Reshaping a nanobody against bacterial acylphosphatase

The nanobody covers a patch of acylphosphatase where beta strands run beside a helix. The strands offer exposed backbone and several charged side chains, while the helix presents both hydrophobic and polar ones.

Target sequence: MSEIRKRIVFYGRVQGVGFRYTAKYLAQSLQLTGWVKNEWDGTVTMEIQGREPMINKLLVGLNQGHFITIEGMDTEEIPLEKESSFTVR

Starting nanobody: QLQLVESGGGLVQAGGSLRLSCTASGFDDVVGWFRQGPGKEREFVASIYDDGGITNYADSVKGRFTISRDNAKNTLYLQMNSLKSEDTAVYYCAANDRKRYRRANNEETYNYWGKGTRVTVSS

Numbering is sequential along each chain and follows no antibody scheme. Residues belong to the binder unless labelled as the target's. Nothing here is measured: the structures are predicted, and each effect on binding is a computed judgment of the modelled interface.

At the start, Y49, K99 and A104 hydrogen-bond to the target's backbone along E71 to T75, and I54 rests against target L59, N63 and M73. D51, R100 and R103 form salt bridges with target K6, D74 and E71, respectively. Each mutant is made from the best design so far, the incumbent, and compared with it.

Q: R102 grazes target Y11, G72 and M73, while R103 lies against target Y11 and pairs with E71 there. What does R102T/R103P do?

A: It ranks worse, and the starting design stays. No reliable pose emerges. Proline cannot keep the salt bridge and restricts the backbone, which may matter, though the threonine could also contribute.

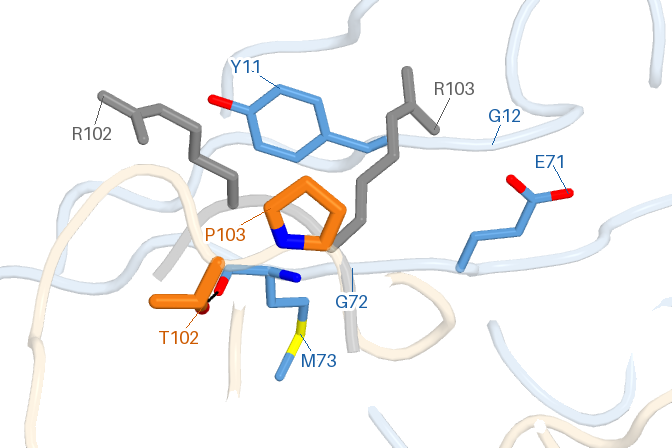
R102T/R103P near target Y11, E71, G72 and M73, with old side chains gray, new ones orange and target residues blue. Each close-up shows one of several predicted models, with close polar atoms joined by dashes; the text goes by what most predictions agree on, which may be fewer bonds.

Q: D51 pairs with target K6 and hydrogen-bonds to target T75, and R102 makes only glancing contacts. How does D51E/R102G fare?

A: The calculation favors it, and it becomes the incumbent. E51 keeps the salt bridge and takes over contact with target L59 from I54, despite nearing the like-charged target E52. The backbone of G102 hydrogen-bonds to target D74. Glutamate's reach or glycine's flexibility could explain the gain.

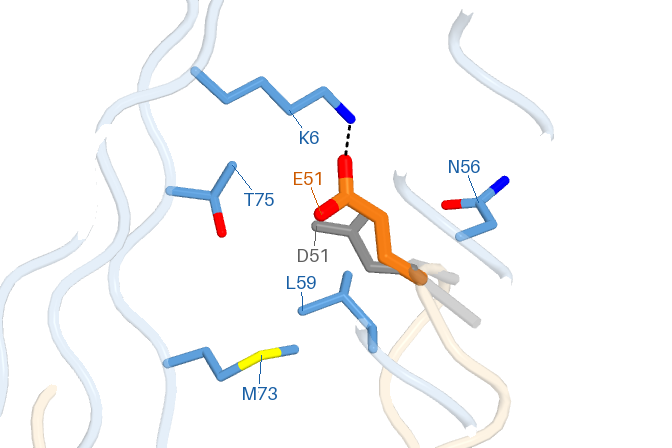
D51E near target K6, L59 and T75.

Q: Y101 now only brushes target D74, and R103 still meets target Y11 and E71. What follows from Y101R/R103Y?

A: This mutant is expected to be a much stronger binder, and both replacements carry forward. R101 lies against target D74 and forms a salt bridge with it, while Y103 rests on target Y11 and E71. E51 also gains contact with target T75 and moves clear of target E52. The new charge pair and the ring's broad surface are both plausible contributors.

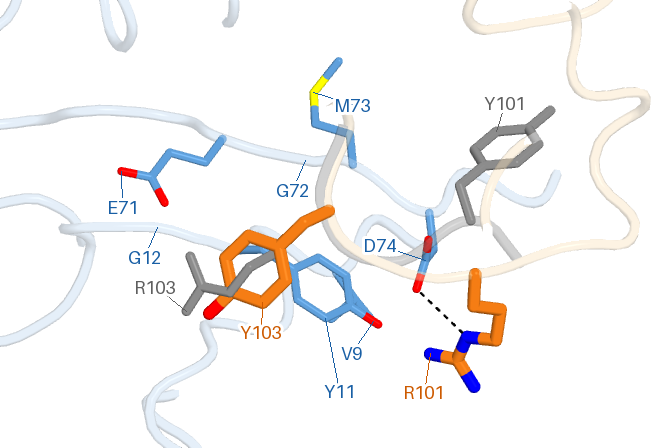
Y101R/R103Y near target Y11, E71 and D74.

Q: Y49 covers target G72 and M73 and hydrogen-bonds to the latter's backbone. E51 touches target K6, L59 and T75. How does Y49F/E51D compare?

A: It ranks far worse and is dropped. F49 keeps the packing but has no hydroxyl for the hydrogen bond. D51 still pairs with target K6 and bonds to target T75, but leaves target L59 and sits near target E52. Either the missing hydroxyl or the shorter acid could be responsible.

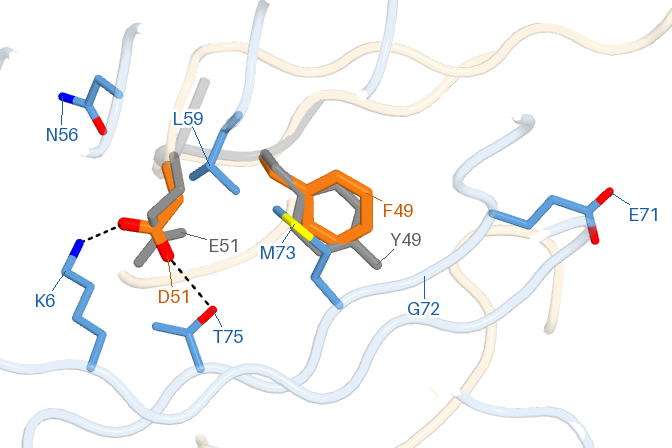
Y49F/E51D near target K6, L59, G72, M73 and T75.

Q: V31 has no consistent contact with the target. What is the effect of V31M?

A: The predicted effect is negative, so valine stays. M31 makes no lasting contact either, but E51 loses its packing against target L59 and T75 and approaches target E52. The longer side chain may disturb the binder's own structure, though the contacts do not establish a cause.

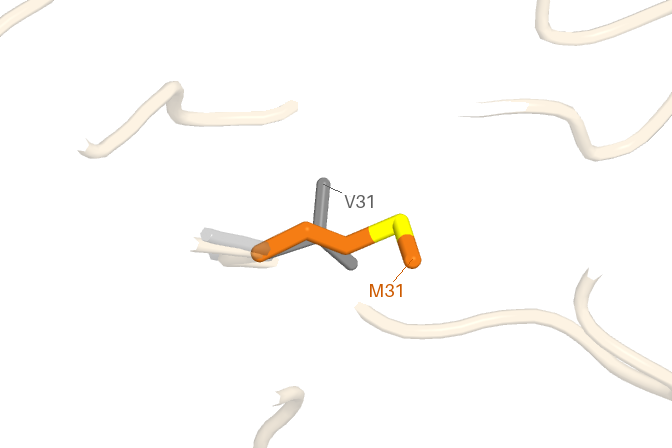
V31M, with no target residue close enough to draw.

Q: Binder N56 hydrogen-bonds to the backbone of target I70, and R101 pairs with target D74. What happens with N56K/R101E?

A: The calculation strongly disfavors it and finds no dependable pose, so the incumbent stands. Glutamate would probably be repelled by target D74, and lysine may fit poorly where a short amide meets the backbone. The two effects cannot be separated.

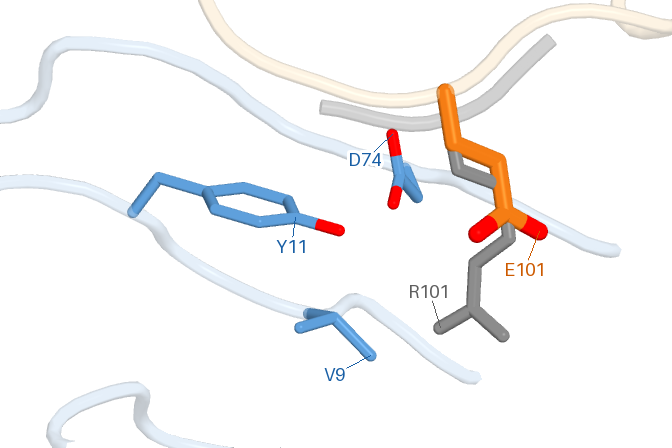
R101E near target V9, Y11 and D74.

Q: Y103 lies on target Y11 and E71, while N105 has no regular target partner. Where does Y103R/N105S rank?

A: It ranks about level, and the incumbent is kept. R103 packs against target Y11 and restores the salt bridge to target E71, while S105 stays unengaged. Position 103 seems to accept either side chain. That points to R101 as the source of the earlier large gain, unless N105S masks a difference.

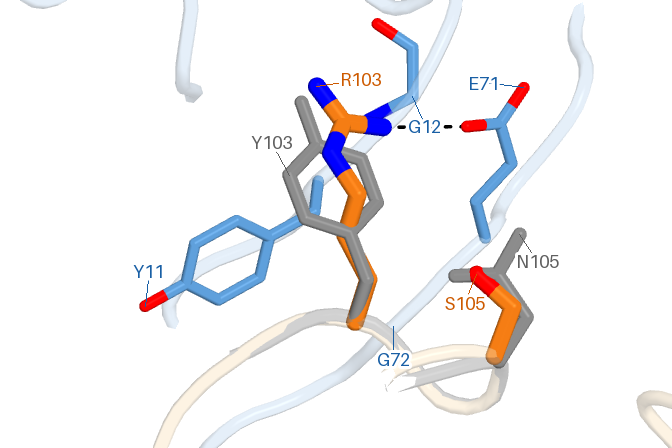
Y103R/N105S near target Y11 and E71.

Q: D97 makes no persistent target contact. What comes of lengthening it by one methylene, in D97E?

A: It is predicted to diminish binding sharply and is discarded. E97 also stays off the target, and the backbone of R101 gains a hydrogen bond to target D74, so the contacts do not explain the loss. Aspartate may help hold the binder's loop in shape.

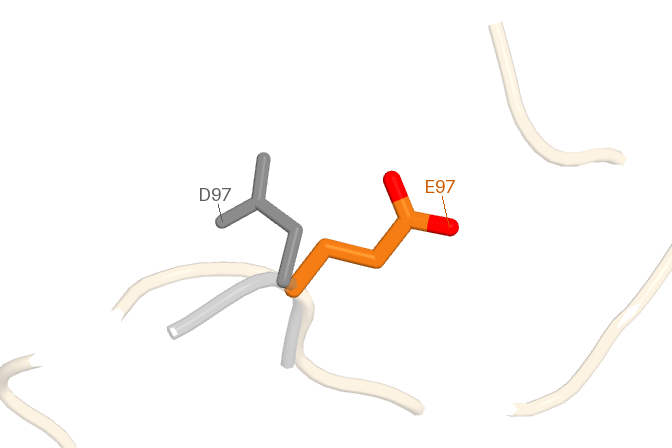
D97E, with no target residue within drawing range.

Q: R98 skims target T75, and R101 holds its salt bridge with target D74. How does R98Y/R101V do?

A: It ranks far worse, has no trustworthy pose and is set aside. Valine cannot form the salt bridge, which fits a preference for positive charge at 101. However, both this replacement and R101E come with a second change that could share the blame.

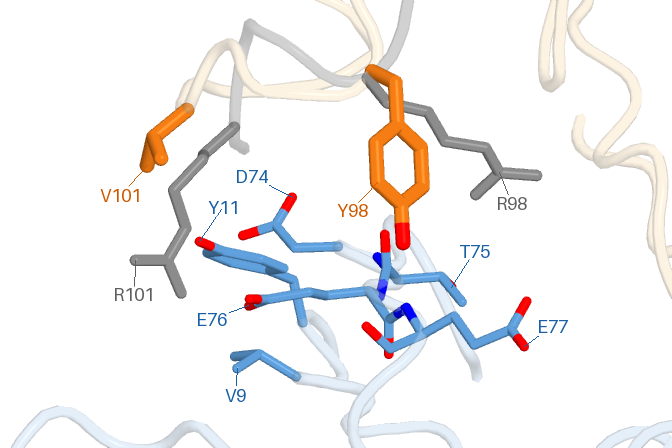
R98Y/R101V laid onto the incumbent's pose, near target Y11, D74, T75 and E76.

Q: A104 shares a backbone-to-backbone hydrogen bond with target E71. What does A104Y bring?

A: A much weaker binder is expected, so alanine remains. Y104 keeps the bond and adds packing against target E71, and I54 regains target L59, but binder N56 loses its bond to target I70. Making room for the ring may shift the neighboring part of the interface.

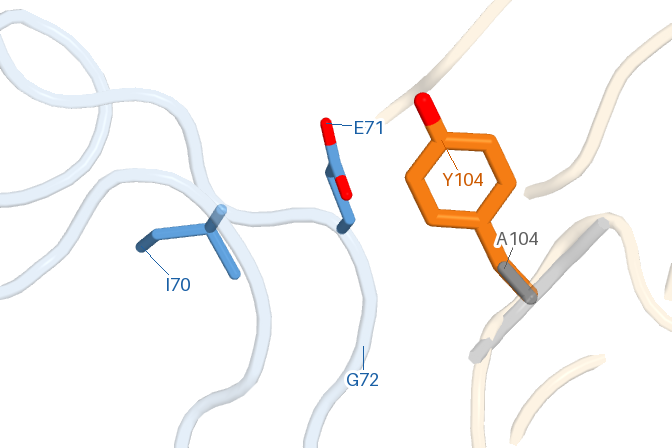
A104Y near target I70, E71 and G72.

Q: I54 nestles among target N63, I70 and M73, and the backbone of G102 bonds to target D74. What is the result of I54H/G102S?

A: The predicted effect is strongly negative, and neither replacement is kept. The pose is too uncertain to read. Polar histidine may suit this largely hydrophobic spot poorly, or serine may hinder a backbone shape that glycine allows.

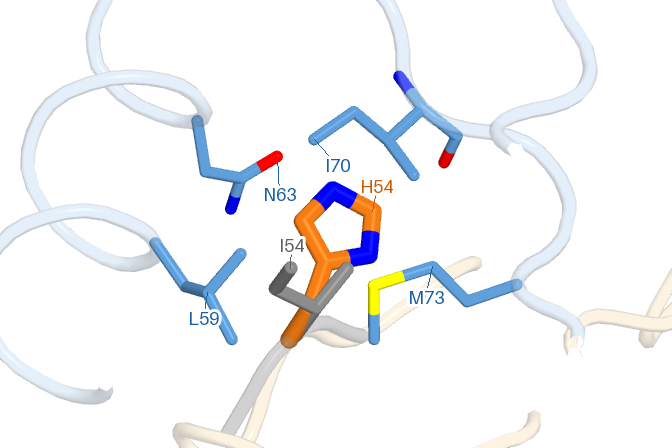
I54H laid onto the incumbent's pose, near target L59, N63, I70 and M73.

Q: R98 has only marginal contact with target T75. How is R98K judged?

A: Predicted binding is essentially unchanged, and arginine stays. K98 touches target T75 just as lightly, suggesting that either long, positive side chain serves here.

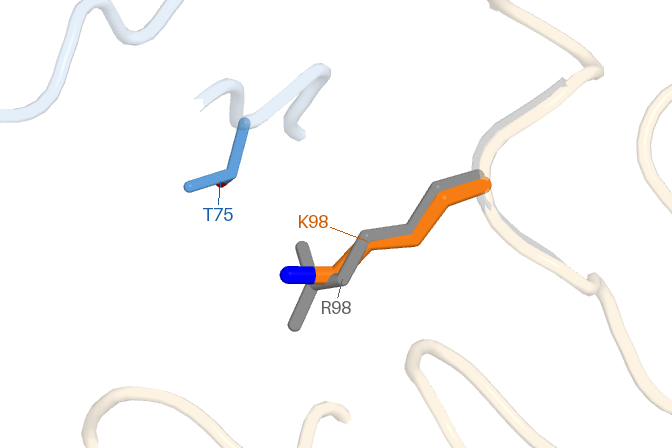
R98K beside target T75.

Q: D28 has no stable contact with the target. What does D28T do?

A: It is predicted to boost binding and becomes the incumbent. T28 makes no stable contact either, but the backbones of G52 and G53 gain hydrogen bonds to target N63, suggesting an indirect adjustment toward the helix. E51 leaves target L59 and T75 and nears target E52, just as with V31M, so that shift alone cannot explain either outcome.

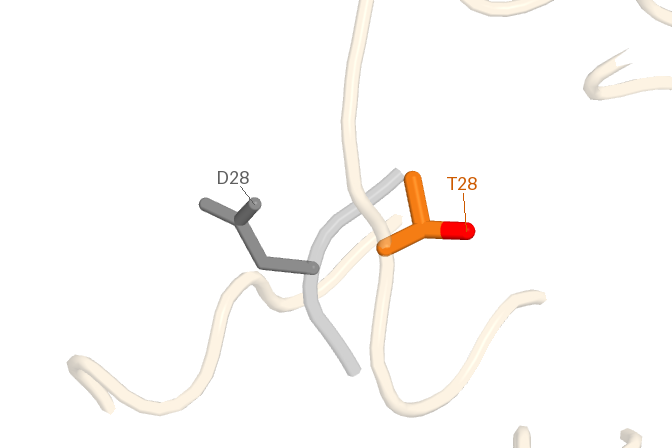
D28T, with no target residue near enough to show.

Q: D29 lightly touches target M73, and K99 now lacks a steady target partner. How does D29Y/K99P compare?

A: It ranks far worse and is not adopted. Y29 hydrogen-bonds to target T75 and the backbone of target M73, P99 packs against target T75, and E51 regains target L59. Meanwhile G52 loses its bond to target N63, and R98 moves away from target K6 and T75. The added contacts may come at the cost of distorted loops.

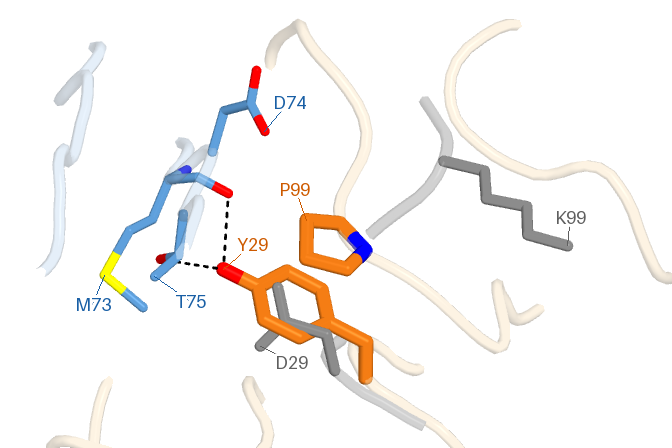
D29Y/K99P near target M73, D74 and T75.

Q: V31 still makes no regular target contact. What does V31M do with T28 in place?

A: The calculation strongly disfavors it, and valine is retained. M31 stays unengaged, while G52 loses its bond to target N63. A loss in both backgrounds suggests that compact valine better supports the binder's own shape.

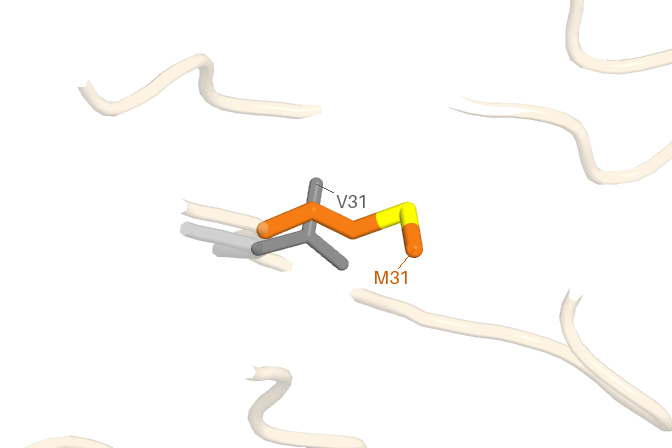
V31M, with no target residue close enough to appear.

Q: K99 has no settled target contact, and R100 just reaches target D74. What follows from K99P/R100K?

A: This mutant is expected to bind much more weakly, so the incumbent holds. P99 makes a backbone hydrogen bond with target T75, and K100 bonds to target Y11 and pairs with target D74. E51 and R101 also add strand contacts, but G52 loses its bonds to target N56 and N63. The binder may be trading its hold on the helix for contacts on the strands.

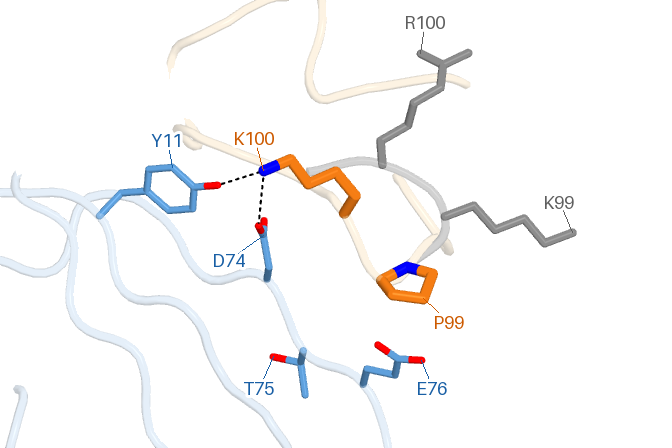
K99P/R100K near target Y11, D74, T75 and E76.

Q: Starting from the same faint contact between R100 and target D74, what does R100K do alone?

A: It ranks far worse and is rejected, so it needs no help from proline to cause a large drop. K100 forms a salt bridge with target D74, and R101 adds hydrogen bonds to target M73 and D74. However, E51 loses its salt bridge to target K6, and G52 its bond to target N63. Those losses probably outweigh the local gains.

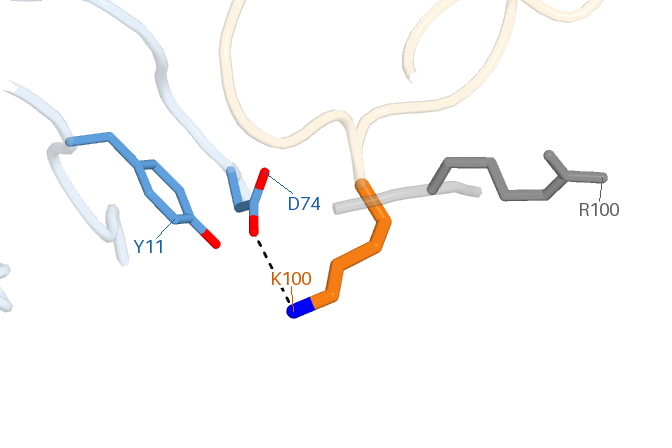
R100K near target Y11 and D74.

The best design overall is D28T/D51E/Y101R/R102G/R103Y. It ranks far better than the start, and its interface is predicted with confidence.

Final nanobody: QLQLVESGGGLVQAGGSLRLSCTASGFTDVVGWFRQGPGKEREFVASIYDEGGITNYADSVKGRFTISRDNAKNTLYLQMNSLKSEDTAVYYCAANDRKRRGYANNEETYNYWGKGTRVTVSS

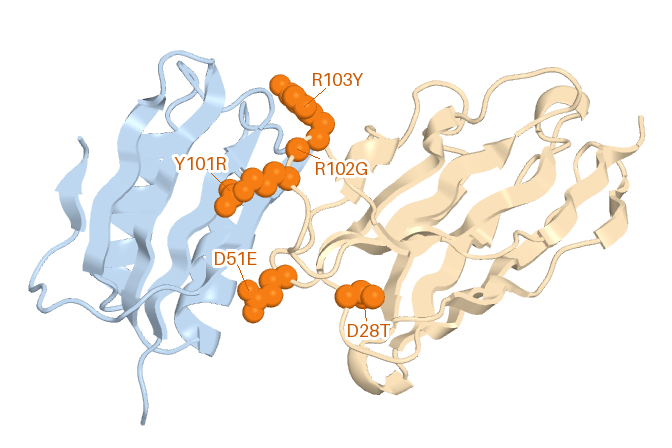
The final complex, with the target pale blue, the binder pale orange and side chains that differ from the start as orange spheres.

The predictions favor a binder that follows the target from I70 to E76 while also holding the adjacent helix. Tyrosine at 49, asparagine at 56 and a small alanine at 104 hydrogen-bond to the target's backbone, and hydrophobic isoleucine at 54 sits between strand and helix. Glutamate at 51 pairs with target K6, while the backbones of G52 and G53 bond to target N63.

The acidic end of the strand appears to suit arginine at 101, which in the final model lies against target D74 and pairs with target E76. Glycine at 102 offers its backbone to target D74, and either tyrosine or arginine at 103 can cover target Y11 and E71. Many of these preferences rest on paired replacements and remain inferences.

Among residues with little direct contact, the calculation favors threonine at 28 and keeping V31, D97 and R100. It disfavors a bulky ring at 104, along with the mutants that remove the positive charge at 101 or put proline at 99 or 103. Extra local contacts are not favored when they come with the loss of bonds to target K6, N63 or I70.